Minibinder designs against Rpo7

A tyrosine just after the first methionine marks the site on Rpo7, a subunit of the DNA-directed RNA polymerase of Saccharolobus solfataricus. The starting minibinder, 94 residues long, approaches this ring with its first and third helices and pairs its second strand with the target strand that carries it. Everything said here about structures and binding outcomes is computed rather than measured.

Target sequence: MYKLIKARSIVRIPPNEFGKPLNEIALNELRQQYQEKILKDLGLVLAILNVKTSEEGILVFGDGATYHEVEFDMITYVPVVQEVVEGEVLQVDNYGIFVNLGPMDGLVHISQITDDTLKYDNVRGIIFGEKSKKVIQKGDKVRARVISVASTVTGRLPRIALTMRQPYLGKLEWITQTKK

Starting binder: SRRERERERLQRELERLLVELFETQEIVEKVRKKVRVGDKILDVEISVIFGDKPNPDDEKFSRELATIDNPRVRIYRELKEKRQEVLKKKKELN

Backbone model:
């Protein structure tokens, strides 16, 4: 799930940055603080945009920097249980497939790919069904549902578990073939 | 460096695609709240677009995504695929 977040905060502008455009300084400070970090309740920050910095700054006694109100946008990503996602198979193993969702990766366990009995071919690096003749390999486009999100150590990407064993999920090639 | 310039180019492309996504899709939820981030409290307004919000009728949504003749769903899917490709390329630079 992508979120657009309009935020207000305060940015410290150090004295060695004085004379530069305020929005440039603020953007760089906000990127250092938040860009590509996972913020609690907000998600993984993919972009910081539309920075508007107050021209009026506050000096704090003992600190040579100025403090300015800032408005800015963030676009974030949050994996959410029950969300339908689309992605590309990165890797195929005997226990399942790793899927790139864009900002993050998820795992479809082999039991969650299809209702068919599946086998792993380690020579070709594929998972296939003998009865259905379905094949899944690296580079395939898939649609899946998030079934669990496990938070790890702070600052690390979460573990995302996916399923394709529900209606209209699976390799996109399979879904279009089952339409009516 | 060349690597840093390529990361910045991909970041700018990602930003354009993300902005286009929010400009072309219906906003279906807005929430205002205060969020603690480290030592700071941010006053935020959070907007969620159609297709990314968790929906109690997710089977219906999944079926709509399978329908190739729906222009709204096609545009959403195309923008999402372009974003995923850019993010993949950016990850490969790390």
């Amino acid at each position: 799930m992508y979120k657009l977040i309009k935020a207000r905060s305060i940015v410290r502008i150090p004295p060695n940055e004085f004379g530069k455009p305020l929005n440039e300084i603020a953007l760089n400070e906000l990127r250092q603080q938040y860009q590509e970090k996972i913020l609690k309740d907000l998600g993984l920050v993919l972009a910081i945009l539309n920075v508007k910095t107050s021209e009026e700054g506050i000096l704090v006694f003992g600190d040579g920097a100025t403090y300015h109100e800032v408005e800015f946008d963030m676009i974030t990503y949050v994996p959410v249980v029950q969300e339908v996602v689309e992605g590309e198979v990165l890797q195929v193993d005997n226990y399942g497939i790793f899927v790139n969702l864009g900002p993050m990766d998820g795992l479809v366990h082999i039991s969650q790919i299809t209702d068919d009995t599946l086998k792993y071919d380690n020579v070709r690096g594929i998972i296939f069904g003998e009865k259905s003749k379905k094949v899944i390999q690296k580079g395939d486009k898939v649609r899946a549902r998030v079934i669990s999100v496990a938070s790890t150590v702070t600052g690390r990407l979460p573990r995302i578990a996916l399923t394709m064993r529900q209606p209209y999920l699976g390799k996109l090639e399979w879904i279009t073939q089952t339409k009516k | 460096s060349r690597r840093e310039r390529e990361r910045e180019r991909l970041q700018r492309e990602l930003e354009r695609l993300l902005v286009e996504l929010f400009e072309t899709q219906e906003i279906v939820e807005k929430v205002r709240k205060k969020v603690r981030v480290g030592d700071k409290i941010l006053d935020v307004e959070i907007s969620v677009i159609f297709g990314d919000k968790p929906n109690p009728d997710d089977e219906k949504f999944s079926r709509e995504l399978a329908t190739i003749d729906n222009p709204r769903v096609r545009i959403y899917r195309e923008l999402k695929e372009k974003r995923q490709e850019v993010l993949k390329k950016k990850k490969e630079l790390n």

Each design applies swaps to the template, meaning the best binder so far. Residues of Rpo7 are identified as the target's, and all others belong to the binder.

1. Predicted engagement of the target by the Gln11Arg + Lys40Arg + Leu42Phe + Gln84Pro design wanes sharply. In the template, Gln11, Lys40 and Gln84 all hydrogen-bond to the target backbone, while Leu42 only grazes the surface. The new binder cannot be placed reliably, so its contacts are unknown. Proline within the third helix is a plausible culprit, since it lacks the amide hydrogen that a helix uses, but no swap is isolated.

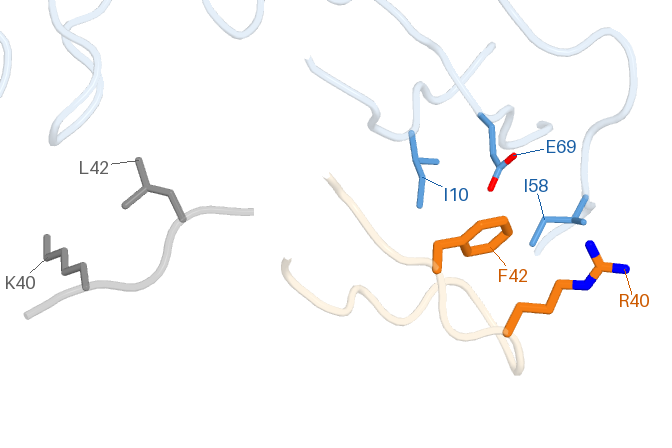
Leu42Phe and Lys40Arg with target Ile10, Ile58 and Glu69, the old binder laid onto the new pose, with old side chains gray, new ones orange and target residues blue. Each close-up shows one of several predicted models, with close polar atoms joined by dashes; the text goes by what most predictions agree on, which may be fewer bonds.

2. Ser47Val + Asp52His + Ala66Met gives a binder predicted to bind more weakly than the template. Val47 keeps the second strand's backbone bond to target Leu4 and adds packing there. In the loop, His52 leaves target Met1 for target Glu83 and Val84, while Met66 on the second helix reaches target Tyr168 and Ile175. Against these gains, Pro54 slips off target Met1 and Asp58 stops packing against target Arg145, so a rearranged loop may be part of the cost.

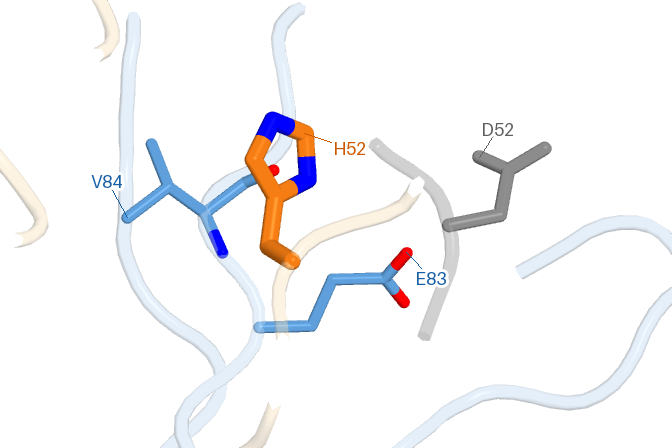
Asp52His with target Glu83 and Val84, the old binder laid onto the new pose.

3. Relative to the template, Lys40Thr does not appreciably alter the modelled association. Lys40, on the second strand, hydrogen-bonds to target Gln33 and the backbone of target Ile10, whereas the shorter threonine only brushes target Ser9 and Tyr34. The lysine's bonds therefore seem dispensable, perhaps because water satisfies these polar groups about as well. The template stays.

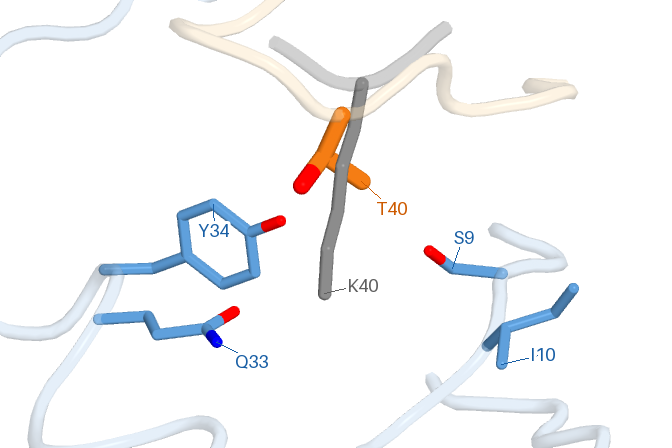
Lys40Thr with target Ser9, Ile10, Gln33 and Tyr34.

4. The Gln11Trp + Val37Trp + Glu45Gln + Lys88Leu design is expected to bind far less tightly than the template. The swaps remove the glutamine that bonds to the backbone of target Leu46, the compact first-strand valine against target Tyr34 and Leu39, and the lysine paired with target Glu88. No trustworthy pose emerges to show what replaces them. The tryptophans may be too bulky, though the blame cannot be divided.

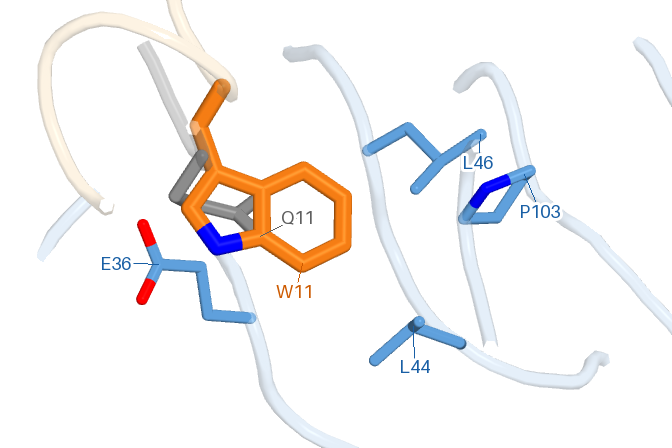
Gln11Trp with target Glu36, Leu44, Leu46 and Pro103, the old binder superposed on the new pose.

5. Computed affinity after Ser47Trp + Ala66Phe + Asp69Gln stands below that of the template. Trp47 retains the backbone bond to target Leu4 and spreads over target Leu4 and Lys6. Phe66 finds no lasting contact where alanine made a faint one, and loop position 69 remains uninvolved. Elsewhere, Val37 loses target Leu39 and Asp52 loses target Met1. Extra packing at position 47 again accompanies a poorer design, though it need not be the cause.

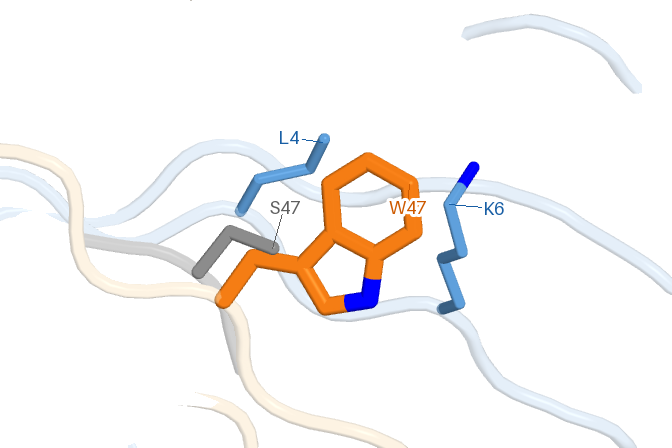
Ser47Trp with target Leu4 and Lys6.

6. If Val44Lys is applied, predicted binding drops steeply. Val44 sits midway along the second strand, against target Ile5 and Ala7. With lysine there, the whole pose shifts: the new side chain lies against target Tyr168, and Leu18, Val35 and Val37 lose their packing against target Leu46, Leu42 and Leu39, respectively. The likely reason is that a long, charged side chain cannot settle into the nonpolar space that valine fills.

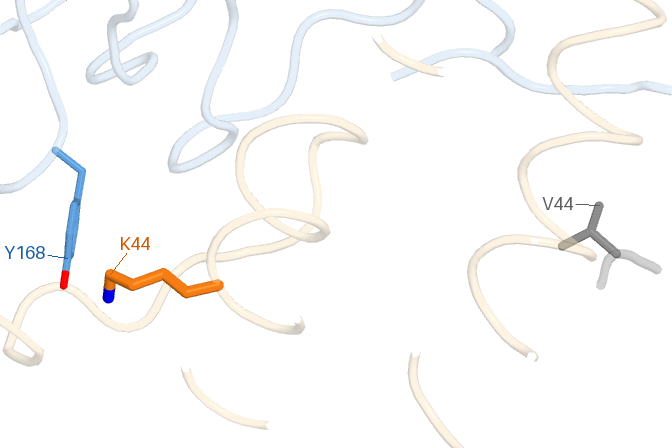
Val44Lys with target Tyr168, the old binder laid onto the new pose.

7. Modelled engagement by the Lys90Met design persists essentially unchanged. Lys90, on the third helix, forms a salt bridge with target Glu36, which the uncharged methionine merely skims. That bridge appears to contribute little net benefit, as is common when charges must shed water to pair. The swap is not kept.

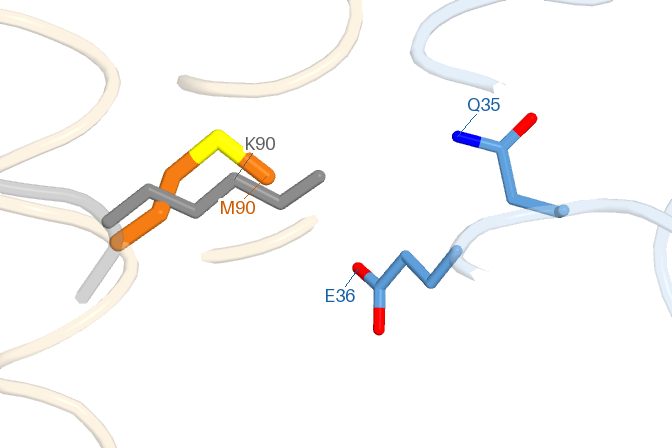
Lys90Met with target Gln35 and Glu36.

8. Asp43Met + Arg83Phe + Gln84Asp gives a binder predicted to bind more strongly than the template. Met43 keeps the strand's backbone bond to target Arg8. On the third helix, Phe83 replaces a charged group with a nonpolar ring against target Tyr2. Asp84 still touches target Gly102 but gives up glutamine's bonds to the backbone of target Glu86 and Leu101, and Lys80 picks up the latter. A less polar neighbour may suit the target tyrosine, although no swap can take sole credit. This design becomes the template.

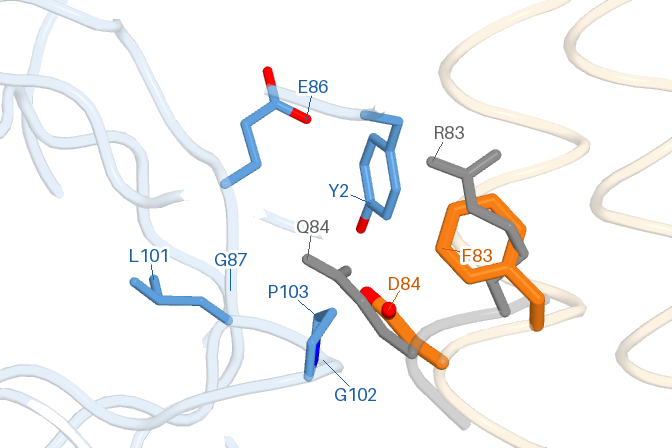
Gln84Asp and Arg83Phe with target Tyr2, Glu86, Gly87, Leu101, Gly102 and Pro103.

9. Relative to the template, Glu8Asp + Met43Tyr + Pro56Gln leaves the computed association about where it is. Tyr43 holds the backbone bond to target Arg8 and also packs against that residue. The shorter Asp8, on the first helix, loses a salt bridge to target Arg31, and Gln56 gives up the loop proline's contact with target Gln82. Gains and losses may cancel, or each may be small. None of these swaps carries forward.

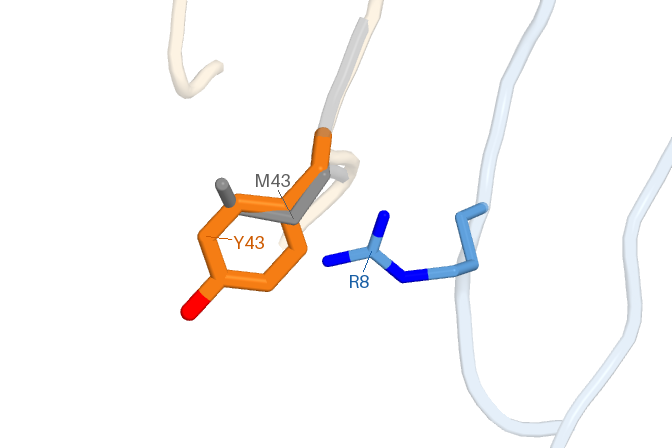
Met43Tyr with target Arg8.

10. Taken alone, Phe83Ile is predicted to tighten binding. Phenylalanine rests against target Tyr2, while isoleucine hardly reaches it. Nearby, Lys80 gains packing against target Glu86, and farther off Pro56 loses target Gln82. These contacts do not readily explain the improvement, though a smaller side chain may let the third helix sit more comfortably. Ile83 enters the template.

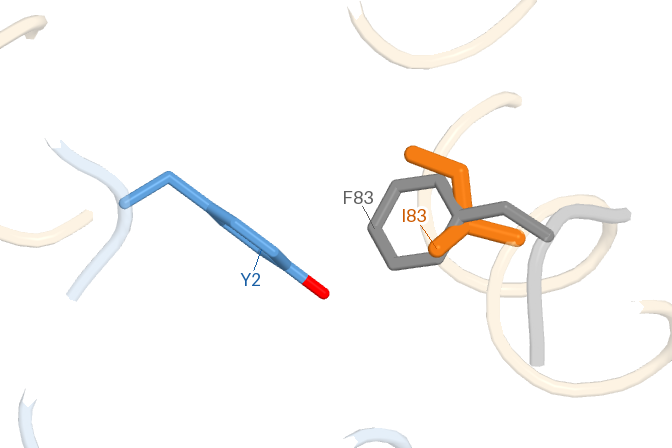
Phe83Ile with target Tyr2.

11. Predicted affinity after Lys40Gln stands about level with that of the template. Glutamine trades the lysine's hydrogen bonds with target Ile10 and Gln33 for a bond to target Ser9, which Ile41 now also engages. Together with the threonine result, this suggests that position 40 needs neither a positive charge nor a particular partner. Lys40 stays.

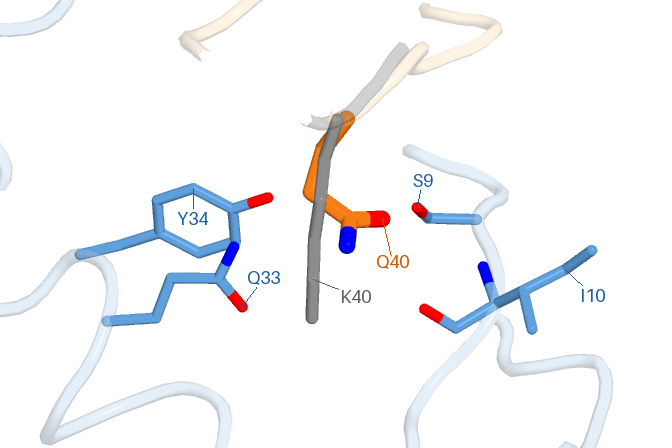
Lys40Gln with target Ser9, Ile10, Gln33 and Tyr34.

12. If Ser62Ile is applied, binding is expected to stay roughly flat. On the second helix, serine hydrogen-bonds to target Arg145 and touches target Tyr168. Isoleucine instead packs across target Arg145, Gln166, Tyr168 and Leu169, while Asp58 loses its salt bridge to the same arginine. Broader packing may only repay the lost polar contacts, and the template is retained.

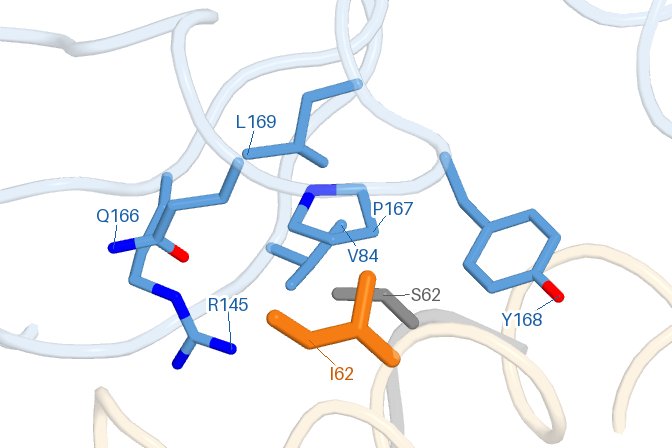
Ser62Ile with target Val84, Arg145, Gln166, Pro167, Tyr168 and Leu169.

13. Computed engagement by the Leu18Phe + Arg77Lys + Lys90Asn + Lys91Asn design wanes. Phe18, on the first helix, meets target Tyr2, Leu46 and Ile75 just as leucine does, and Lys77 preserves the salt bridge to target Glu86. The asparagines abandon the third helix's bridges to target Glu36 and Asp105. Since methionine replaces Lys90 without evident cost, suspicion falls more on the loss of Lys91 or crowding by Phe18, though neither is tested alone.

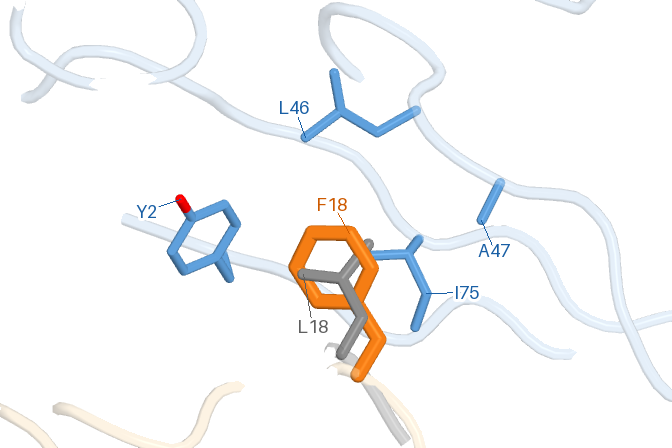
Leu18Phe with target Tyr2, Leu46, Ala47 and Ile75.

14. Gly51Pro + Ser62Leu + Ala66Gln + Asp84Gln gives a binder predicted to bind slightly more strongly than the template. Leu62 drops serine's bond to target Arg145 and packs against target Val84 as well as Tyr168. Gln66 keeps alanine's contact with that tyrosine. The restored Gln84 regains the backbone of target Glu86 and Leu101, while Lys80 and Ile83 settle against target Tyr2. Pro51 only grazes target Met1 but may stiffen the loop. The small gain belongs to the whole set, which becomes part of the template.

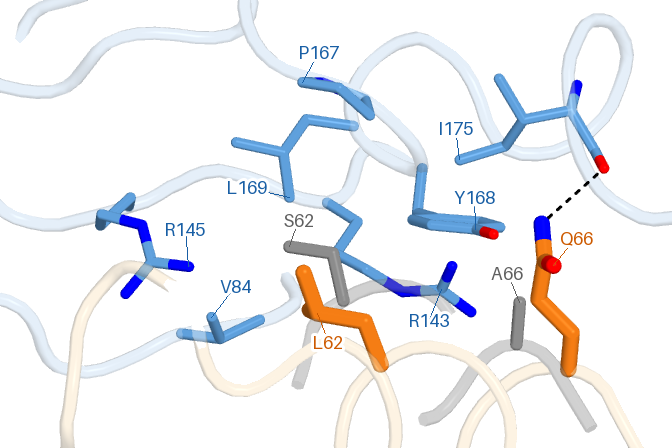
Ser62Leu and Ala66Gln with target Val84, Arg143, Arg145, Pro167, Tyr168, Leu169 and Ile175.

15. Relative to the template, Phe22Leu weakens the modelled association. From the first helix, Phe22 covers target Tyr2, Lys3, Leu4 and Ile75. Leucine no longer reaches target Lys3, and on the second strand Ile46 loses that same residue while Val48 loses target Met1. The broad ring probably fills this patch better and helps seat the neighbouring strand, and it stays in the template.

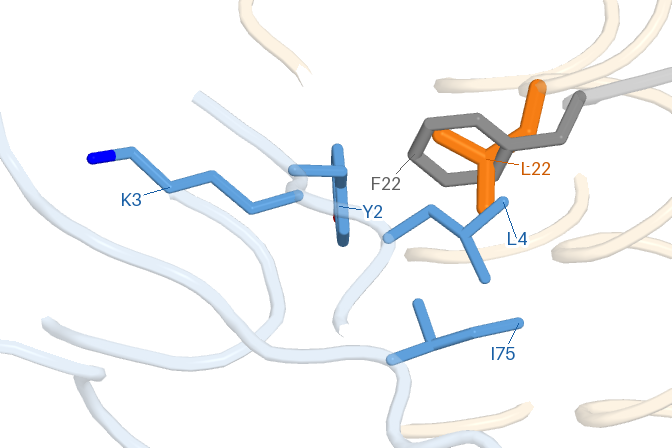
Phe22Leu with target Tyr2, Lys3, Leu4 and Ile75.

16. The Glu45Ile + Val48Trp + Pro56Gln design is expected to bind about as tightly as the template. Ile45 keeps the backbone bond to target Lys6, which needs no particular side chain. Trp48 meets target Met1 and Lys3 as valine does, so its bulk finds no new partner. Gln56 loses a backbone bond to target Arg145, possibly offset by a new salt bridge from Asp57 to that arginine. The swaps are set aside.

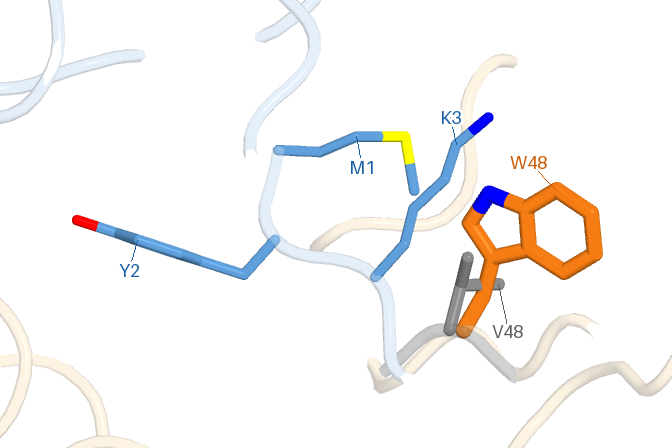
Val48Trp with target Met1, Tyr2 and Lys3.

17. Computed affinity after Ser47Asp + Val48Tyr + Asp52Val + Pro54Tyr stands below that of the template. Positions 47 and 48 keep their partners, but the loop finds new ones. Val52 leaves target Met1 to pair with the backbone of target Val84. Where proline rests on target Gln82 and Glu83, Tyr54 bonds to the backbone of target Gln82 and Pro167 and packs among target Val84, Arg145, Gln166 and Leu169. Meanwhile Leu62 loses target Val84 and Arg63 loses its packing against target Tyr168, suggesting that the loop gains ground at the second helix's expense.

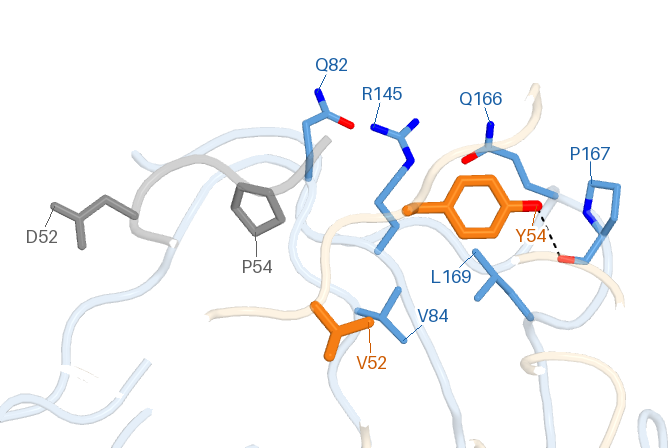
Pro54Tyr and Asp52Val with target Gln82, Val84, Arg145, Gln166, Pro167 and Leu169, the old binder superposed on the new pose.

The best binder overall is design 14, which has a confidently modelled interface and is predicted to bind far better than the start. It carries Asp43Met + Gly51Pro + Ser62Leu + Ala66Gln + Arg83Ile, with position 84 back at its original glutamine.

Final binder: SRRERERERLQRELERLLVELFETQEIVEKVRKKVRVGDKILMVEISVIFPDKPNPDDEKFLRELQTIDNPRVRIYRELKEKIQEVLKKKKELN

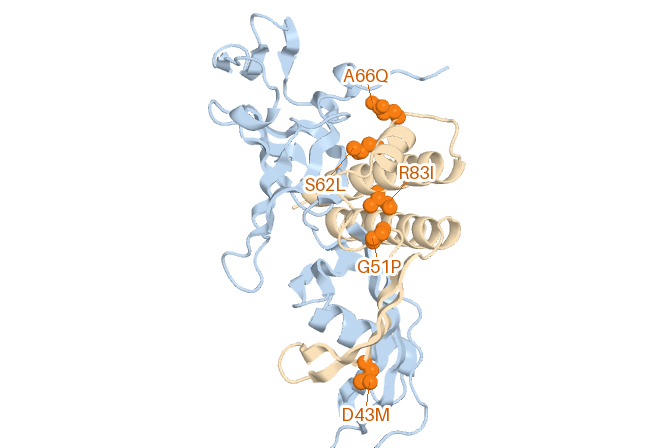
The whole final complex, with the target pale blue, the binder pale orange and the side chains that differ from the start as orange spheres.

The predictions favor a binder that pairs its second strand, through positions 43, 45 and 47, with the backbone of target Arg8, Lys6 and Leu4, and surrounds that pairing with nonpolar side chains. The clearest preferences are a compact hydrophobic residue at 44, against target Ile5 and Ala7, and an aromatic ring at 22, over target Tyr2 to Leu4 and Ile75. Leu18, Val35, Val37 and Ile46 extend this surface, though their individual worth is untested.

Beside target Tyr2, the predictions prefer isoleucine to phenylalanine at 83. The best design also has leucine at 62 against target Val84 and Tyr168, and glutamine at 84 bonding to the target backbone, both supported only as part of a set. Positions 40 and 90 tolerate losing their charge, and positions 45 and 48 accept isoleucine and tryptophan together.

The predictions argue most directly against lysine at 44 and leucine at 22. With less certainty, because these swaps come in groups, they disfavor proline in the third helix, tryptophans at 11 and 37, and replacing Ser47 or Asp52. Added contacts alone are a poor guide on this target, and each has to be weighed against what the rest of the interface gives up.